A surface built from β-strands and loops, with hydrophobic side chains lying among charged ones, poses a double problem: a binder has to cover the nonpolar patches while finding partners for the polar groups it takes away from water. The target here, an RHS repeat domain-containing protein from Gammaproteobacteria, presented such a surface to a 92-residue minibinder. All structures and effects on binding were computed, not measured.

Target sequence: NGLIQQETGFDGQRTAYVYDLNGNLQEKTEYGDDGSQLVTCYERDHAGRLVRKTLPNSSVVDYAYDRQGNLLSVDDSLVQTRGVTDQ

Starting binder: MERIYEAKTSKEAEKILKKILGKEDPKALNKLAAILALMGDLLDSPPDAPVLKRIANQLNRIIKRRFPGSKYDINVEIVDRKFHIIVREKKQ

Here is the predicted structure of the unmutated complex.
Amino acid sequence: NGLIQQETGFDGQRTAYVYDLNGNLQEKTEYGDDGSQLVTCYERDHAGRLVRKTLPNSSVVDYAYDRQGNLLSVDDSLVQTRGVTDQ
Amino acid sequence: MERIYEAKTSKEAEKILKKILGKEDPKALNKLAAILALMGDLLDSPPDAPVLKRIANQLNRIIKRRFPGSKYDINVEIVDRKFHIIVREKKQ
């Protein structure tokens, strides 16, 4: 089962976290004063590396890695693919 | 002389780096912002120190390669779940 934890910031903002069985963040929910909920989802490969983040506005950020685990690229569905390699 | 700037969030770290590095290379700054955001996301979970260290090393390599004319040597680390931006003036 996943773990659910909550945190309250300095301004009283509540944030809830859901973790997978390996302890990696899977979902973050930020609660607004008006009861609104902003949910960010995180997807990982079998090695635990973050491969996709889905933002509250439904936009998606995809992360690609080389075989050594260096970040290769970031693909933001609202902007454009950004190459990050600069070896 | 060395200065250390502390940032709790990737957005704070990004603002600090932009002030130090300037805005002349927006493509490089966008790459740095993306990596900082990933590091911030990794800080929200139980620490995966080897992954964070690898990504921080990549960030630091990009800073050195893309801003070689900077009068500062800049190194970004994670200390106590916060960003530390270590800034030292280059010799001569």

The binder engaged through helix 2, helix 3 and the loop between them. Each trial was compared with the parent sequence, meaning the best design so far, and only predicted improvements were carried forward.

In trial 1, after mutation of binder lysine 31 to glutamine, predicted affinity was maintained. Either side chain rested against target Val84 from helix 2, suggesting that this contact needed no charge. Binder Arg65 lost its contacts with target Asp86 at no evident cost.

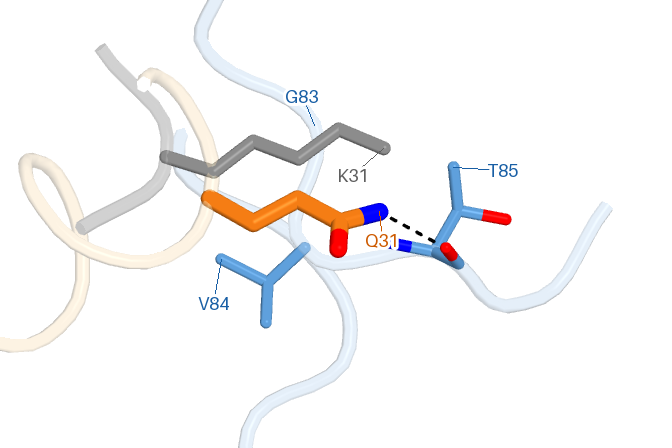
Lysine 31 to glutamine, with the old side chain in gray, the new one in orange, and target Gly83, Val84 and Thr85 in blue. The close-ups each come from a single predicted structure, whose polar contacts are dashed; some don't hold up in repeat predictions, and the text doesn't count them.

Trial 2 changed alanine 37 to glutamate: modelled binding improved. The alanine, on helix 2, had made no steady contact, whereas the longer, acidic glutamate formed a salt bridge with target Lys53. This apparently outweighed a new approach of like charges, binder Asp44 and target Glu7. The mutation entered the parent sequence.

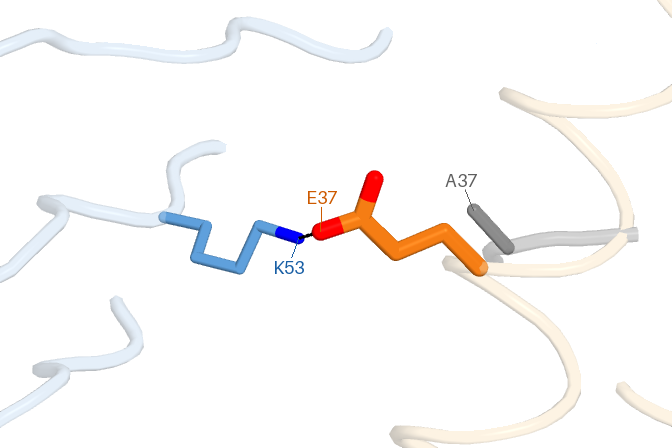
Alanine 37 to glutamate, with target Lys53.

With aspartate 48 to phenylalanine and arginine 54 to tyrosine in trial 3, the complex was predicted to be far looser. In the parent, loop residue Asp48 paired with target Arg44, while Arg54 on helix 3 hydrogen-bonded to the backbone of target Gln68 and lay against Gly69. The variant could not be placed reliably, and the two mutations' effects could not be separated.

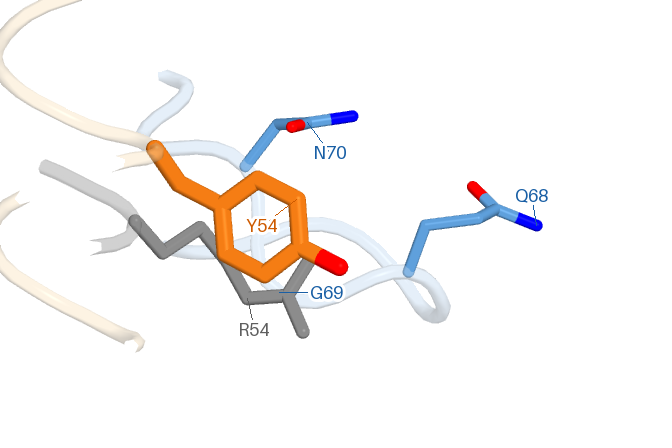
Arginine 54 to tyrosine, with target Gln68, Gly69 and Asn70.

In trial 4, following aspartate 41 to asparagine, computed affinity decreased. From helix 2, the aspartate had packed against target Tyr42 and Lys53 and formed a salt bridge with the lysine. Asparagine is similar in shape but neutral, so it could not keep that bridge. No dependable binding geometry emerged to show whether this was the cause.

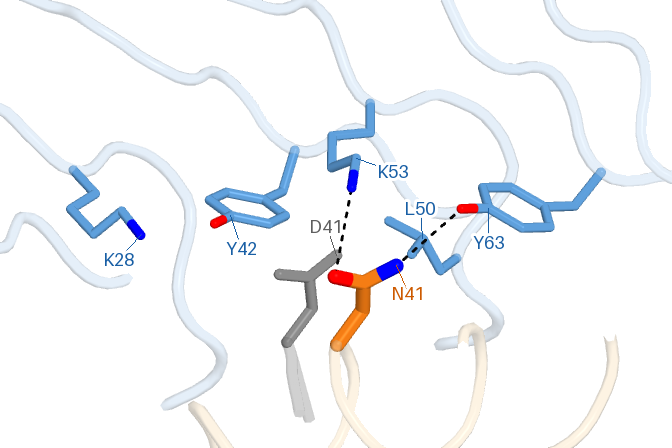
Aspartate 41 to asparagine, with target Lys28, Tyr42 and Lys53.

Trial 5 changed isoleucine 55 to tryptophan: predicted binding held steady. The isoleucine, on helix 3, had only grazed target Gly69 and Leu71. The larger indole reached target Tyr65, and the residue hydrogen-bonded to the Gly69 backbone, but binder Ala34 lost contact with target Val74. Gains and losses may have cancelled.

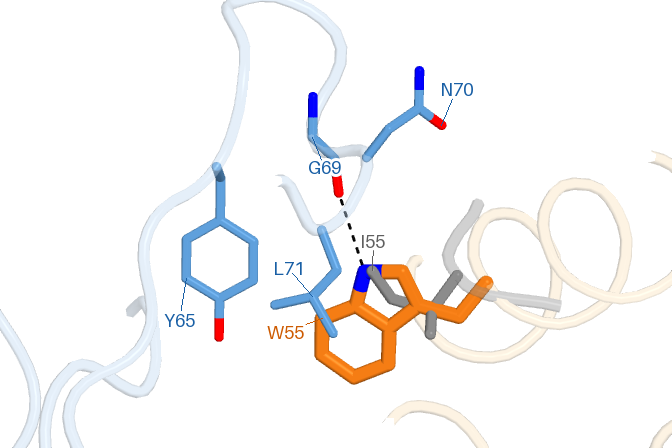
Isoleucine 55 to tryptophan, with target Tyr65, Gly69 and Leu71.

The complex bearing aspartate 48 to asparagine, in trial 6, was expected to be looser than the parent's. Its arrangement was uncertain, but an amide cannot replace a carboxylate in the salt bridge to target Arg44, so the lost charge was a plausible cause.

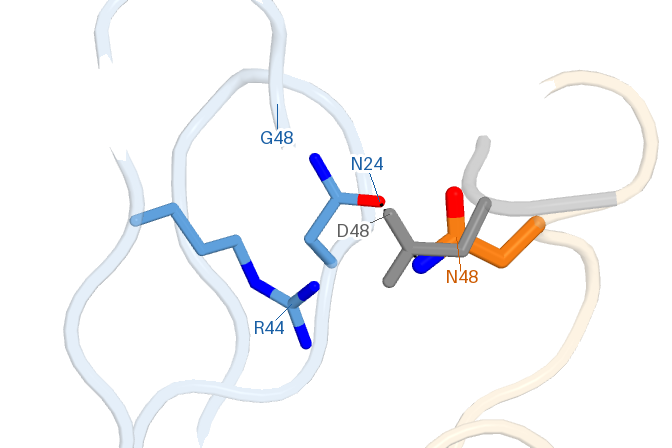
Aspartate 48 to asparagine, with target Asn24, Arg44 and Gly48.

In trial 7, after aspartate 41 to tryptophan, predicted affinity fell sharply, and the binder found no well-defined position. A bulky ring probably could not fit where the short aspartate had sat against target Tyr42 and Lys53.

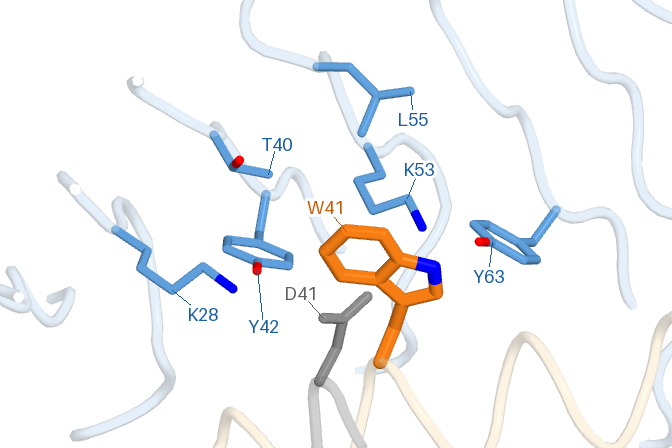
Aspartate 41 to tryptophan, with target Lys28, Tyr42, Lys53 and Tyr63.

Trial 8 changed threonine 9 to isoleucine: modelled binding stayed level. Neither residue at this binder loop position made steady contact with the target. Elsewhere, binder Lys31 picked up target Gly83 and binder Asp44 moved clear of target Glu7, without apparent benefit.

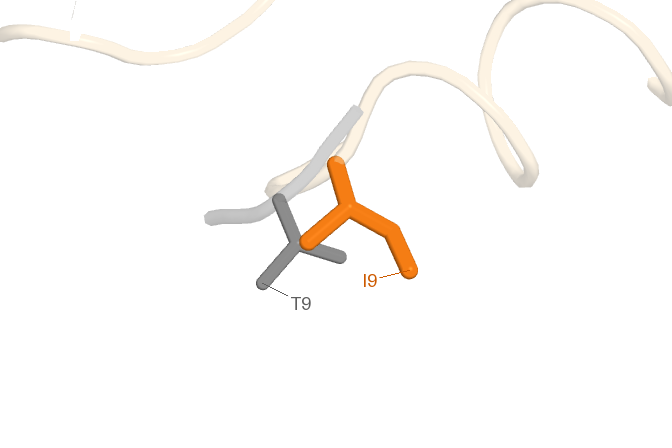
Threonine 9 to isoleucine, with no target residue close enough to draw.

With glutamate 37 to arginine in trial 9, the predicted complex was about as tight as the parent's. The bridge to target Lys53 gave way to one with target Asp76 and to packing against Val61, while binder Asp44 took up target Lys53 and Tyr42. Charge reversal was probably tolerated because partners of both signs lay within reach. The parent sequence kept glutamate.

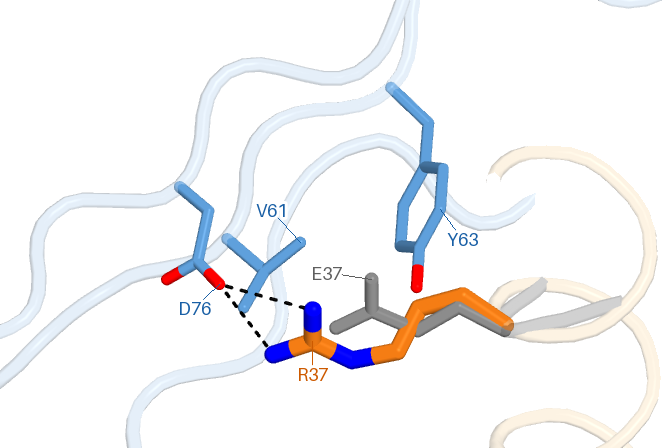
Glutamate 37 to arginine, with the old binder laid onto the new pose beside target Val61, Tyr63 and Asp76.

In trial 10, following leucine 38 to phenylalanine together with aspartate 48 to asparagine, computed affinity decreased. Leu38 on helix 2 had nestled against target Tyr63 and Leu71, and Asp48 had paired with target Arg44; the new contacts could not be trusted. Since the asparagine alone had already been unfavorable, the phenylalanine's own effect remained unknown.

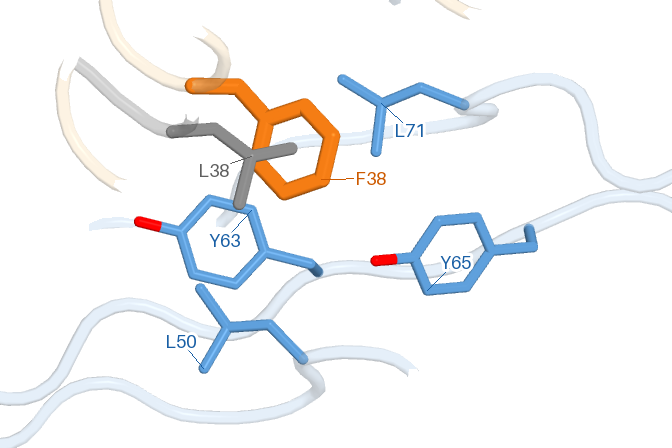
Leucine 38 to phenylalanine, with target Leu50, Tyr63, Tyr65 and Leu71.

Trial 11 changed leucine 38 to lysine: predicted binding deteriorated greatly. No reliable structure of the complex resulted. The likely difficulty was the cost of stripping water from a charged amine on the hydrophobic patch formed by target Tyr63 and Leu71.

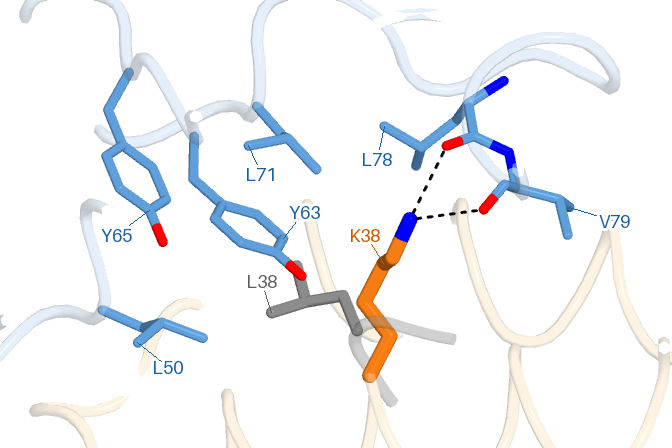
Leucine 38 to lysine, with target Leu50, Tyr63, Tyr65 and Leu71.

The complex bearing aspartate 41 to threonine, in trial 12, was predicted to be about as stable as the parent's. Threonine kept the packing against target Tyr42 and Lys53 and replaced the salt bridge with a hydrogen bond, while binder Glu37 gained a hydrogen bond to target Tyr63. Charge at position 41 therefore seemed dispensable, although the contacts did not explain why asparagine had fared worse. Aspartate stayed.

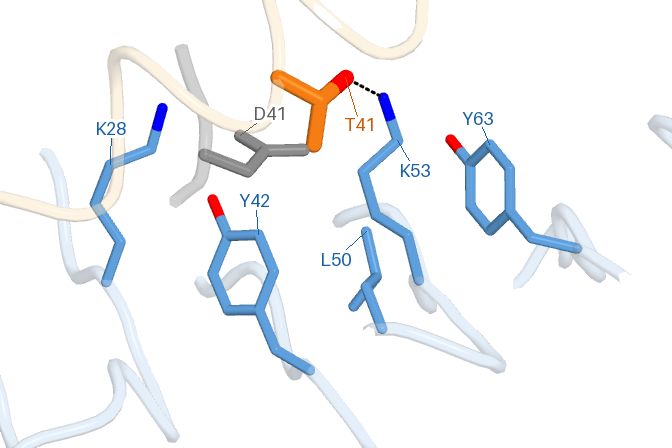
Aspartate 41 to threonine, with target Lys28, Tyr42, Lys53 and Tyr63.

In trial 13, after proline 47 to glycine, predicted affinity increased greatly. Proline, in the loop between the helices, had simply leaned on target Gly23. Glycine made a backbone-to-backbone hydrogen bond with it, and binder Pro46 settled against target Tyr19. Unlike proline, glycine has a backbone NH and wide torsional freedom, which probably let the loop fit more closely. The mutation was carried forward.

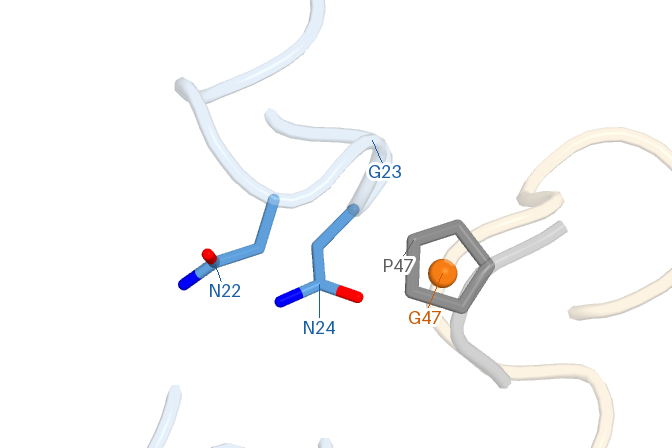
Proline 47 to glycine, with target Asn22, Gly23 and Asn24.

Trial 14 changed binder glycine 69 to lysine: computed binding held steady. This loop position had no lasting target contact before or after. Binder Lys31 lost a hydrogen bond to the backbone of target Thr85, and binder Arg65 a salt bridge to target Asp86, suggesting that neither was essential.

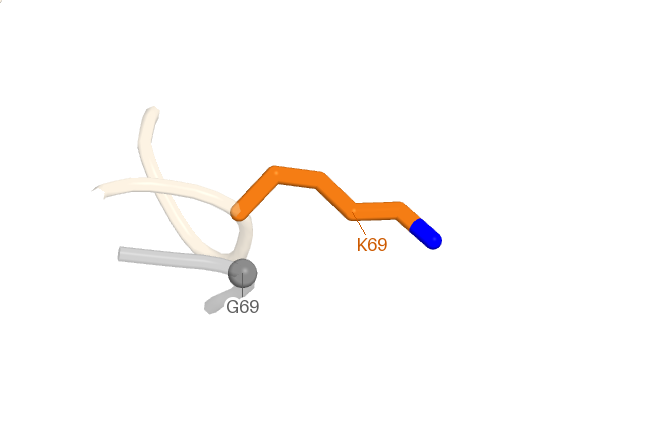
Binder glycine 69 to lysine, with no target residue near enough to draw.

With leucine 43 to lysine and valine 51 to leucine in trial 15, the complex was predicted to be tighter. Position 43 on helix 2 made no steady target contact with either residue. On helix 3, however, Leu51 reached target Arg49 and Tyr65, which the shorter valine had not. Binder Leu42 also met target Leu50, although binder Asp41 lost its packing with target Lys53 and binder Asp44 its backbone hydrogen bond to target Tyr19. Added nonpolar contact was a plausible explanation, but neither mutation was tested alone. Both joined the parent sequence.

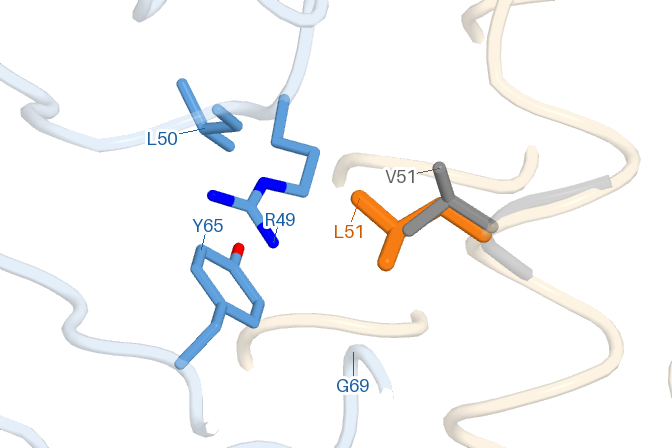
Valine 51 to leucine, with target Arg49, Leu50, Tyr65 and Gly69.

In trial 16, following glycine 47 to lysine, modelled affinity decreased. Lysine touched target Gly23 and Asn24 and hydrogen-bonded to the backbone of Asn22, but the main-chain bond to Gly23 disappeared, as did the packing of binder Arg54 against target Gln68. The new contacts apparently did not make up for glycine's close backbone fit.

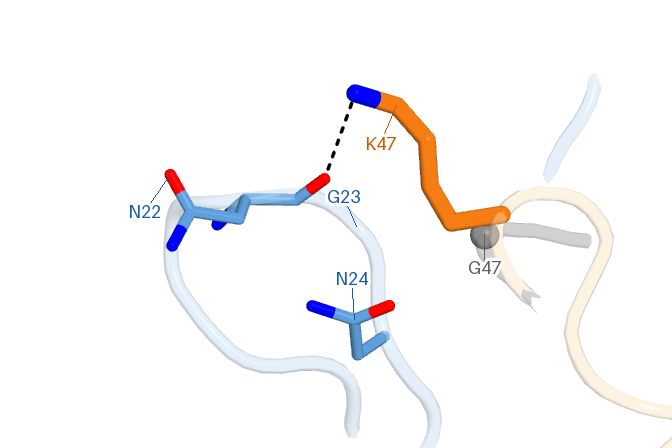
Glycine 47 to lysine, with target Asn22, Gly23 and Asn24.

Trial 17 combined glycine 47 to lysine with arginine 54 to leucine: predicted binding deteriorated. Lysine again traded the hydrogen bond with target Gly23 for one with Asn22. Leucine only brushed target Gln68 and Gly69 and lacked arginine's hydrogen bond. Binder Pro46 and Ile62 left target Tyr19 and Asp86, respectively, while binder Leu38 gained target Leu50. Because the lysine alone had been unfavorable, no separate cost could be assigned to the leucine.

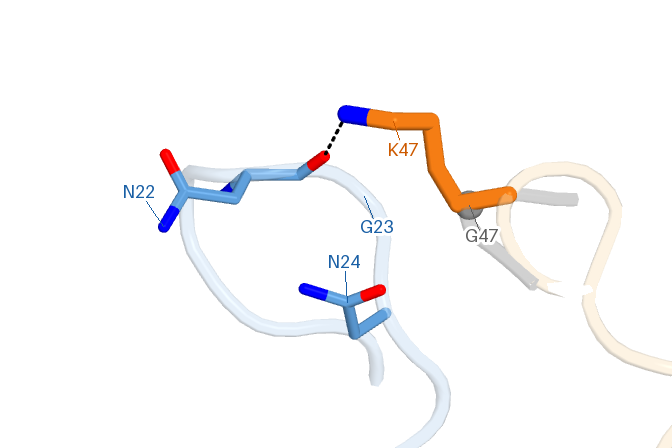
Glycine 47 to lysine in the double mutant, with target Asn22, Gly23 and Asn24.

The best design was that of trial 15, predicted to bind far better than the starting binder. It carried alanine 37 to glutamate, leucine 43 to lysine, proline 47 to glycine and valine 51 to leucine, and its interface was modelled with confidence.

Final binder: MERIYEAKTSKEAEKILKKILGKEDPKALNKLAAILELMGDLKDSPGDAPLLKRIANQLNRIIKRRFPGSKYDINVEIVDRKFHIIVREKKQ

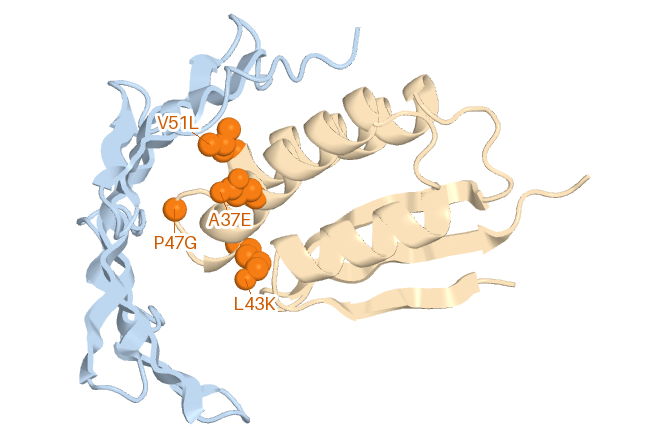
The final complex, with the target in pale blue, the binder in pale orange and the side chains that differ from the start as orange spheres.

For this target, the predictions favored a hydrophobic center with polar partners around it. Binder Leu38 covered target Tyr63 and Leu71, supported by binder Leu42 on target Leu50 and binder Leu51 on target Arg49 and Tyr65. Binder position 37 did best with a long charged residue of either sign, position 41 with aspartate or threonine against target Tyr42 and Lys53, and position 48 with aspartate facing target Arg44. Glycine at 47 brought the loop onto the target backbone. Binder Arg54 and Gln58 also bonded to that backbone, though neither was varied alone.

The predictions disfavored lysine at binder position 38, tryptophan or asparagine at 41, loss of the acid at 48, and proline or lysine in place of glycine at 47. Single mutations away from the interface, at 9 and 69, made little predicted difference.